# Substitutions in a minibinder against a bacterial LEA-2 domain protein

The target is a bacterial late embryogenesis abundant protein, LEA-2 subgroup domain-containing protein.

Target sequence: MFFSNVLCQDDFLKIECTVSPRSILQGNDGLLKIKIDVRSGIKISANPEFMIRLDENESLSFSKIFFAGSELNLPTTQEKEGIFLDPQKEIEVPFKLNESALIGSLTVSGEVIFTMLFQDNWSVKTTQKFTANFFSRRNYKIKKK

Starting minibinder: PEELIRKLIKELRIFIRRVRILIILVRQNEESNNPEANRQLRRQLREQRKEIVRIYIQLIRAAQ

Folding the sequences together gives this model.
Amino acid sequence: MFFSNVLCQDDFLKIECTVSPRSILQGNDGLLKIKIDVRSGIKISANPEFMIRLDENESLSFSKIFFAGSELNLPTTQEKEGIFLDPQKEIEVPFKLNESALIGSLTVSGEVIFTMLFQDNWSVKTTQKFTANFFSRRNYKIKKK
Amino acid sequence: PEELIRKLIKELRIFIRRVRILIILVRQNEESNNPEANRQLRRQLREQRKEIVRIYIQLIRAAQ
Repeated sequence: MFFSNVLCQDDFLKIECTVSPRSILQGNDGLLKIKIDVRSGIKISANPEFMIRLDENESLSFSKIFFAGSELNLPTTQEKEGIFLDPQKEIEVPFKLNESALIGSLTVSGEVIFTMLFQDNWSVKTTQKFTANFFSRRNYKIKKK
Repeated sequence: PEELIRKLIKELRIFIRRVRILIILVRQNEESNNPEANRQLRRQLREQRKEIVRIYIQLIRAAQ
């Protein structure tokens, strides 16, 4: 088992996402953090716009389900072929763990929607899923109905 | 003639690579709730496969 550093050769984005803090009291805020590394040989177009769609979850509240790259302040670079994302900055999406949230291991999940440009000037729109785990703790200050 | 064949092989490799990529993307997007993306991927897959057939026929004719 010494050759395990290859995670997924078919993914065009390496998506690492976490929840901060990793353990959250019911009713408290959390932060979904997403770091994206773009595979060598492709670029991510700024137009059509990069989007994040969050999966609905009864335990979680987001301000909205769709976030555009411009709303997330993702940096861009101007090149001869167009305007492209520079996703070095970590994406942060705040949420609330609902007072009624399930207790235990929960996930925040969704997908990125993006258009990638290959070196032969061929572009393709696609999606790629992400998920992050965290722990929901009981908040004994919450009154039961 | 020989230069034509070399050009056609280069083009064929490009479209084969695109088909391989599109097959992967179709698989990744099968469970997505974005049916427009999946339709566009499958349309592109059909288009790139047609290009492969066209180039293959041209290679056969150029090799005669």

All structures and binding effects described here were predicted by computation, and none was measured.

## Design 1: Arg18 and Asn29

The binder's first helix received phenylalanine in place of Arg18 and threonine in place of Asn29. Arg18 had formed a salt bridge with the target's Asp120 and lain against Trp122, while Asn29 had hydrogen-bonded to target Thr126 and Thr127.

The design was predicted to bind far worse and had no reliable placement on the target. Phenylalanine cannot pair with a carboxylate, and threonine has less reach than asparagine, so either could be responsible.

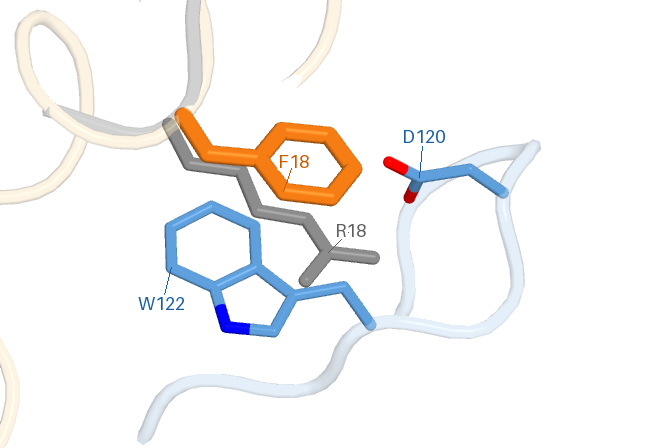
Phe18 overlaid on the earlier pose near Asp120 and Trp122, with the old side chain gray, the new one orange and target residues blue. Throughout, dashed lines are the polar contacts of just the one model drawn; a bond that most other predictions lack is treated as absent in the text.

## Design 2: Asn34 and Leu41

Aspartate went in place of Asn34, a loop residue that had grazed the target's Glu111, Ile113 and Thr127. Asparagine went in place of Leu41, on the second helix, at the edge of target residues 124 to 126.

The pair was computed to be unfavorable, although Asp34 made a salt bridge with target Lys125. A negative charge near Glu111, or the loss of leucine's hydrophobic bulk, may have outweighed it.

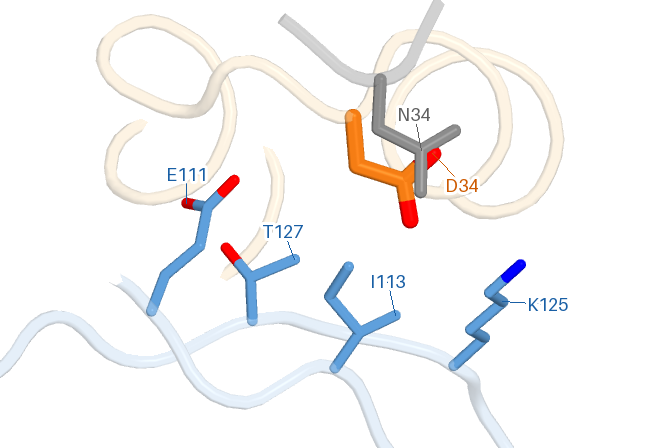
Aspartate in place of Asn34, with target Glu111, Ile113, Lys125 and Thr127.

## Design 3: Arg18 and Asn34

This design put leucine in place of Arg18, the partner of target Asp120, and phenylalanine in place of the loosely engaged Asn34.

Predicted binding was much worse, and the binding mode was uncertain. Losing arginine's charge is a plausible cause, though Phe34 may have contributed.

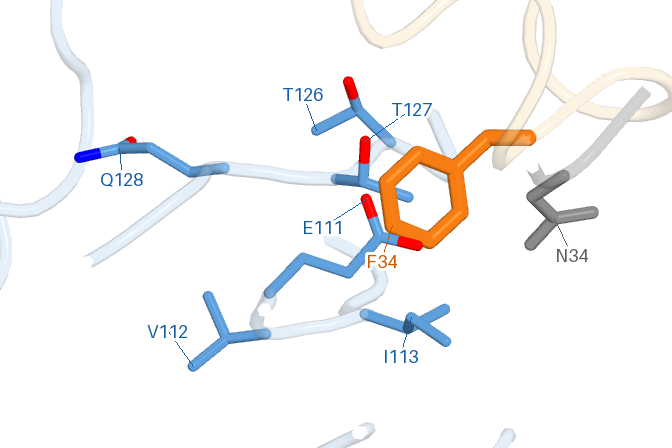
Phe34 overlaid on the earlier pose near target Glu111, Ile113 and Thr127.

## Design 4: Arg18 and Leu41

Glutamate in place of Arg18 reversed the charge facing the target's Asp120, and glycine in place of Leu41 removed a side chain bordering target Val124.

These were predicted to be strongly deleterious, leaving no dependable model of the complex. Glutamate would be expected to repel Asp120, and glycine tends to destabilize helices.

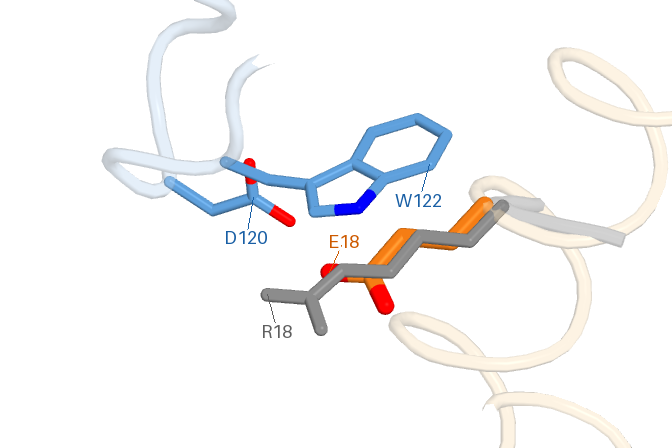
Glu18 overlaid on the earlier pose near target Asp120 and Trp122.

## Design 5: Glu31 and Ser32

The loop took tryptophan in place of Glu31, which had brushed the target's Lys129, and arginine in place of Ser32, which had hydrogen-bonded to target Glu111.

The result was predicted to bind worse. Arg32 rested on target Gln128, Trp31 found no lasting partner, and the binder's Asn29 let go of target Thr127. The bulkier loop may have disturbed its neighbors.

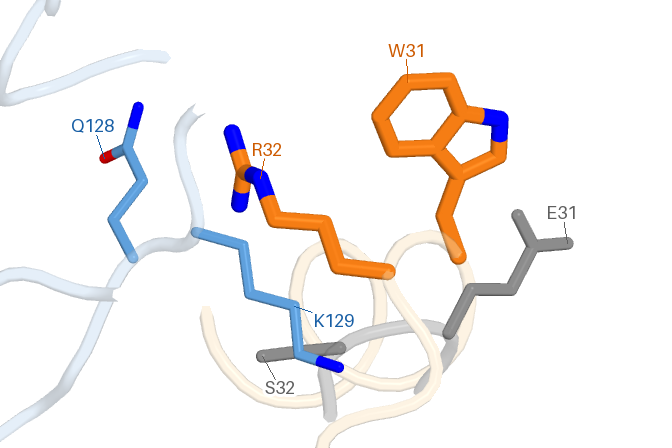
Arg32 and Trp31 near target Gln128 and Lys129, with the old binder overlaid on the new pose.

## Design 6: Ser32 and Glu36

Threonine in place of Ser32 altered the hydrogen-bond partner of target Glu111. It came with phenylalanine in place of Glu36, a second-helix residue without a stable target contact.

The combination was computed to be unfavorable. Thr32 lay against target Lys129 instead, and Asn29 lost its bonds to target Thr126 and Thr127, which may explain the decline.

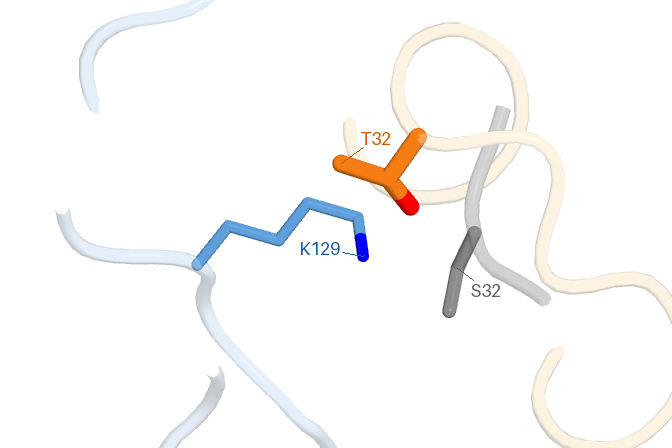
Threonine in place of Ser32 near target Lys129, with the old binder overlaid on the new pose.

## Design 7: Glu2 and Asn34

Isoleucine went in place of Glu2, which had no regular contact with the target, and histidine in place of Asn34, which had only skimmed it.

This design was predicted to bind better and became the current lead. His34 settled against the target's Ile113 and Thr127, and the backbone of binder Asn33 hydrogen-bonded to target Glu111. A flat, polar ring plausibly suits this partly hydrophobic patch, although its effect was not separated from that of Ile2.

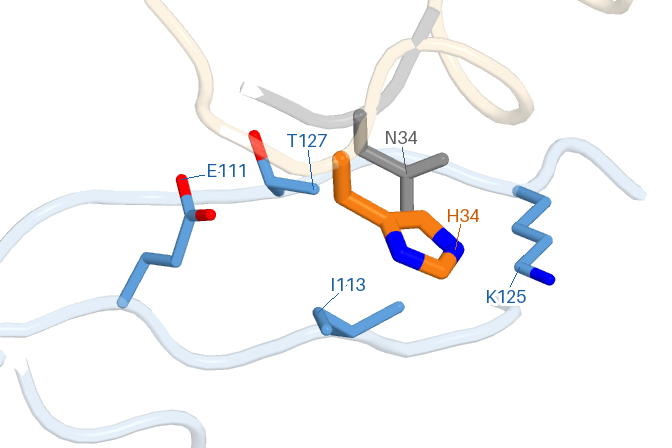
Histidine in place of Asn34, with target Glu111, Ile113, Lys125 and Thr127.

## Design 8: Ile24 and Ser32

The current lead received lysine in place of Ile24, a first-helix residue lightly touching target Asp10, and histidine in place of Ser32, then bonded to target Glu111 and Thr127.

Binding was predicted to be far worse. Lys24 formed a salt bridge with target Asp11 and His32 met target Lys129, but the binder's Leu25 left Met116 and its Asn29 lost bonds to Thr126 and the Thr127 backbone. The new contacts apparently could not replace these central ones.

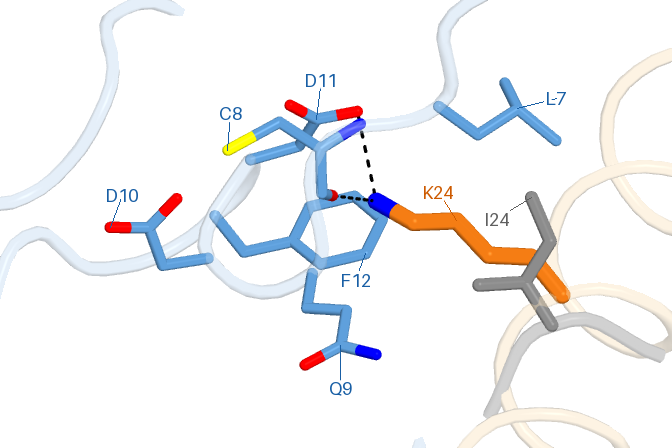
Lysine in place of Ile24, with target Asp10, Asp11 and Phe12.

## Design 9: Arg49 and Ile60

Lysine in place of Arg49 and alanine in place of Ile60 changed second-helix positions that did not consistently touch the target.

The substitutions were predicted to be neutral and were not kept. Both new side chains also stayed clear of the interface.

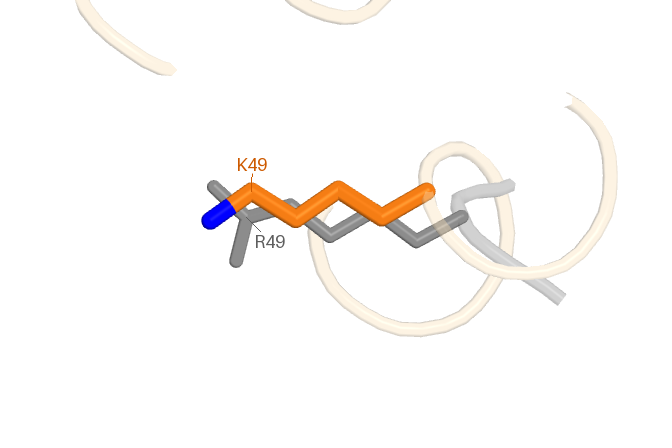
Lysine in place of Arg49, with no target residue close enough to show.

## Design 10: Ser32 and His34

This design combined threonine in place of Ser32, the partner of target Glu111 and Thr127, with aspartate in place of His34, whose ring had covered target Ile113 and Thr127.

It was predicted to bind worse. Thr32 kept the bond to Glu111, but Asp34 held no stable contact. A short acidic side chain seems a poor substitute for the ring.

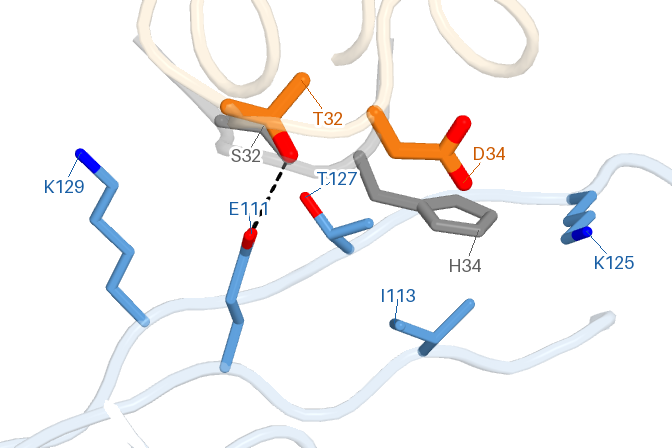
Thr32 and Asp34, with target Glu111, Ile113, Thr127 and Lys129.

## Design 11: Ile14 and Asn33

Methionine went in place of Ile14, a first-helix residue just reaching target Asp120. Glycine went in place of Asn33, which had leaned on target Arg53 and bonded through its backbone to Glu111.

The pair was computed to be highly unfavorable. Met14 lay against Asp120, but Gly33 disengaged and Asn29 lost hydrogen bonds to both target threonines. Glycine may have made the loop too flexible.

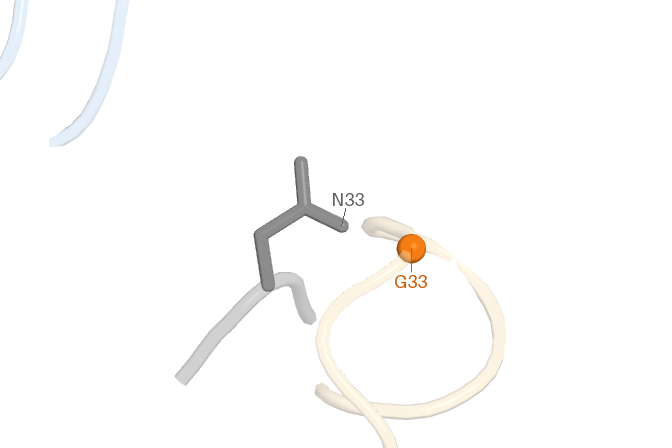
Glycine in place of Asn33, with the old binder overlaid on the new pose and no target residue close enough to show.

## Design 12: Arg17 and Arg18

The first helix took leucine in place of Arg17, which had grazed target Phe118, and tyrosine in place of Arg18, the partner of target Asp120 and Trp122.

Predicted binding was again much worse, with no trustworthy pose. Aromatic, aliphatic and acidic replacements for Arg18 had now all coincided with this outcome, suggesting that its positive charge matters, though none was tested alone.

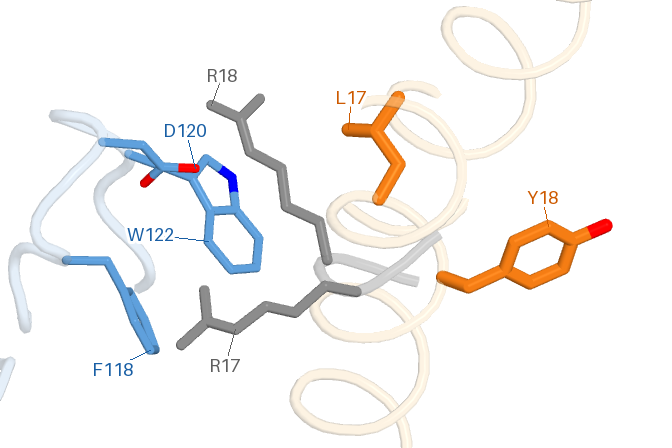
Tyr18 and Leu17 overlaid on the earlier pose near target Phe118, Asp120 and Trp122.

## Design 13: Gln28 and Ala37

Arginine went in place of Gln28, a first-helix residue bonded to the backbone of target Asp10. Glutamine went in place of Ala37, on the second helix, in faint contact with target residues 125 to 127.

Together they were predicted to be deleterious. Arg28 paired with target Asp11 and reached the Thr127 backbone, while Gln37 lay on Lys125 and Thr126. Asn29 lost its hydrogen bonds, perhaps crowded out by these longer neighbors.

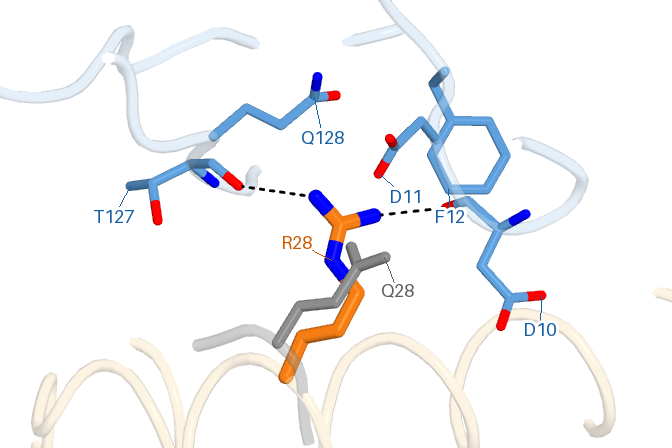
Arginine in place of Gln28, with target Asp10, Asp11 and Thr127.

## Design 14: Ser32 and Gln44

Threonine in place of Ser32, the partner of target Glu111 and Thr127, accompanied methionine in place of Gln44. From the second helix, Gln44 had hydrogen-bonded to target Trp122 and the Ser123 backbone.

The design was predicted to bind worse. Met44 rested on Trp122 and Val124, and Thr32 merely brushed target Lys129. The added packing probably did not repay the lost hydrogen bonds.

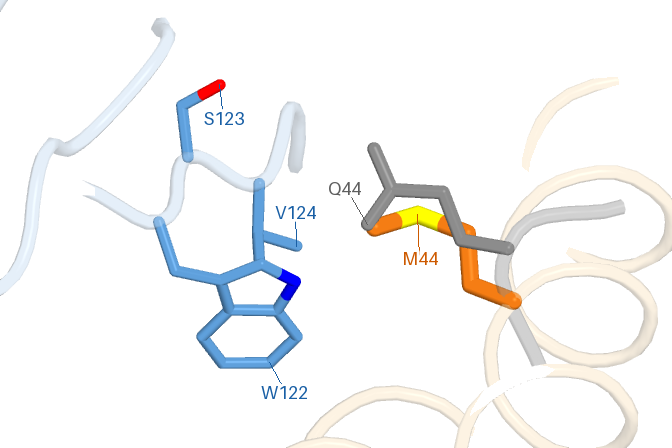
Methionine in place of Gln44, with target Trp122, Ser123 and Val124.

## Design 15: Ala37 and Lys50

The second helix received isoleucine in place of Ala37, which had scarcely reached target residues 125 to 127, and glutamine in place of Lys50, which lay outside the interface.

The pair was predicted to be beneficial, making this the current lead. Ile37 packed against target Lys125, and His34 gained a hydrogen bond to target Glu111, while Ser32 gave up its own. Isoleucine likely suits the hydrocarbon stem of the lysine, though Gln50 may share the credit.

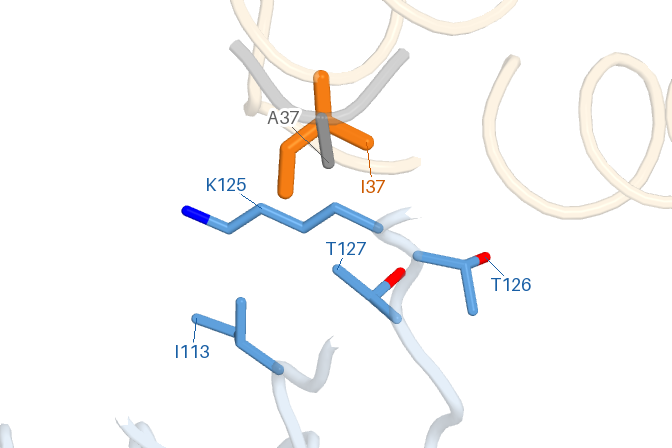
Isoleucine in place of Ala37, with target Ile113, Lys125, Thr126 and Thr127.

## Design 16: Glu3 and Asn29

Alanine went in place of Glu3, which had no persistent target contact, and valine in place of Asn29, the partner of target Thr126 and Thr127.

These were computed to be unfavorable. Val29 made no lasting contact, and the binder shifted, pulling Leu25 off target Met116 and His34 off target Glu111 and Ile113. Asparagine's amide probably helps hold the binder in register.

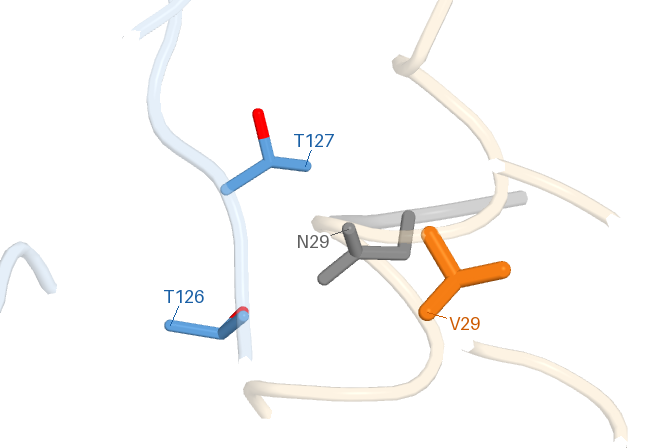
Valine in place of Asn29, with target Thr126 and Thr127.

## Design 17: Arg6 and Ile14

This design had glutamate in place of Arg6, away from the interface, and methionine in place of Ile14, at the fringe of target Asp120.

Predicted binding was essentially unchanged, and the current lead stood. Met14 again lay against Asp120, and its tolerance here points to Gly33 as the likelier problem in design 11.

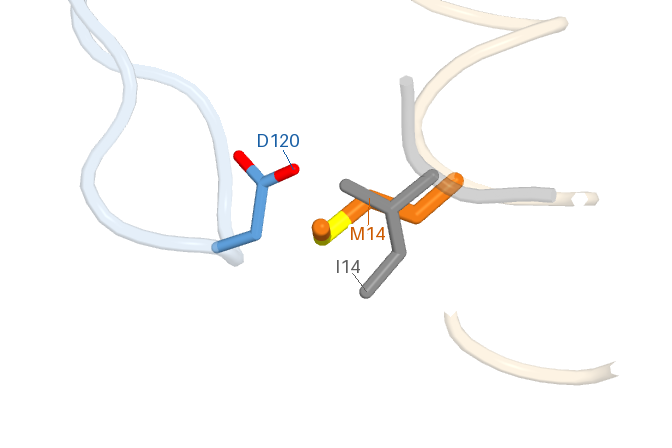
Methionine in place of Ile14, with target Asp120.

## Design 18: Gln28 and His34

Isoleucine went in place of Gln28, by then only brushing target Asp10 and Asp11, and tryptophan in place of His34, which had engaged target Glu111 and Ile113.

The pair was predicted to be neutral and was not carried forward. Ile28 met target Gln9, and Trp34 covered target Phe66, Ile113 and Thr127. Broader packing may have offset the lost bond to Glu111.

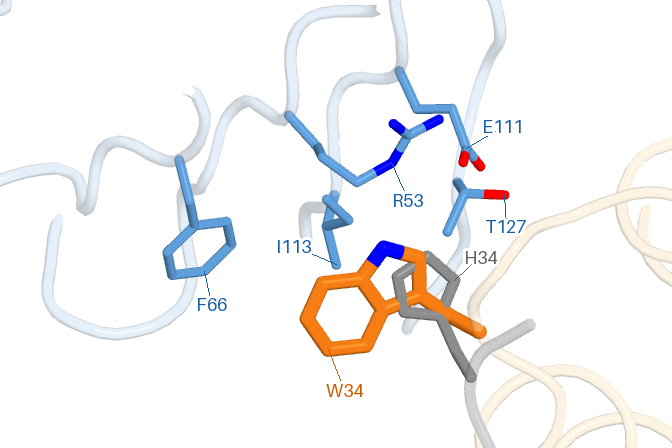
Tryptophan in place of His34, with target Phe66, Glu111, Ile113 and Thr127.

## Design 19: Ile24 and Ile37

Arginine in place of Ile24 and tryptophan in place of Ile37 enlarged side chains that had rested on the target's Asp10 and Lys125, respectively.

This design was predicted to bind far worse. Arg24 reached the Asp10 backbone and Phe12, and Trp37 spread over Ile113, Lys125 and Thr127. His34 lost Ile113, possibly displaced by tryptophan, and Gln44 lost its bond to target Ser123. Both designs with a positive charge at position 24 fared very poorly, so Arg24 is also suspect.

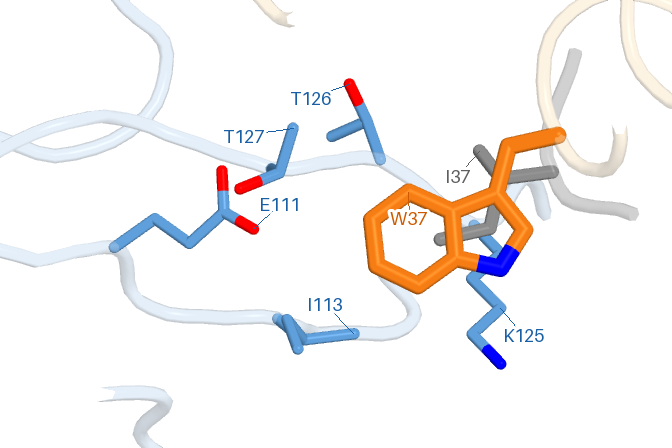
Tryptophan in place of Ile37, with target Ile113, Lys125 and Thr127.

## The final design and what the target favors

The best overall was design 15, carrying Ile2, His34, Ile37 and Gln50. It was predicted to bind better than the starting minibinder, with a confidently modelled interface.

Final sequence: PIELIRKLIKELRIFIRRVRILIILVRQNEESNHPEINRQLRRQLREQRQEIVRIYIQLIRAAQ

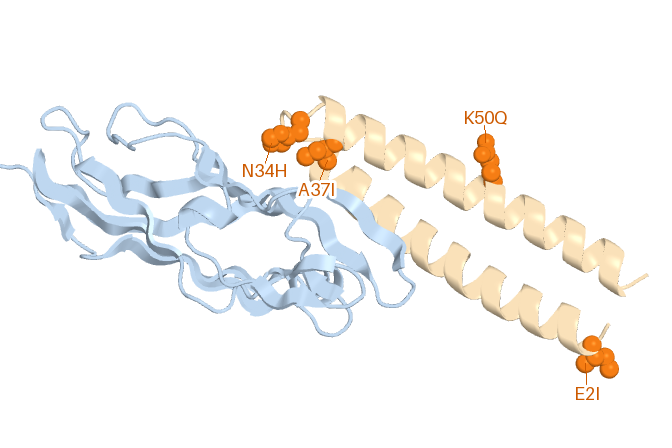
The final complex, with the target pale blue, the binder pale orange and side chains that differ from the start as orange spheres.

Although substitutions were only tested in pairs, the predictions favor arginine at binder position 18, against target Asp120 and Trp122, and asparagine at 29, bonded to target Thr126 and Thr127. Between them, the binder's hydrophobic Ile21, Leu22 and Leu25, which were never varied, cover the target's Phe12, Met116, Phe118, Trp122 and Val124.

The predictions also favor a ring such as histidine at 34 over target Ile113, a medium hydrophobic side chain at 37 against target Lys125, and a hydrogen-bonding glutamine at 44. They argue against positive charge at 24, anything larger than serine at 32, glycine at 33 and aspartate at 34. Above all, they disfavor losing Arg18 or gaining peripheral contacts at the expense of Asn29's hydrogen bonds.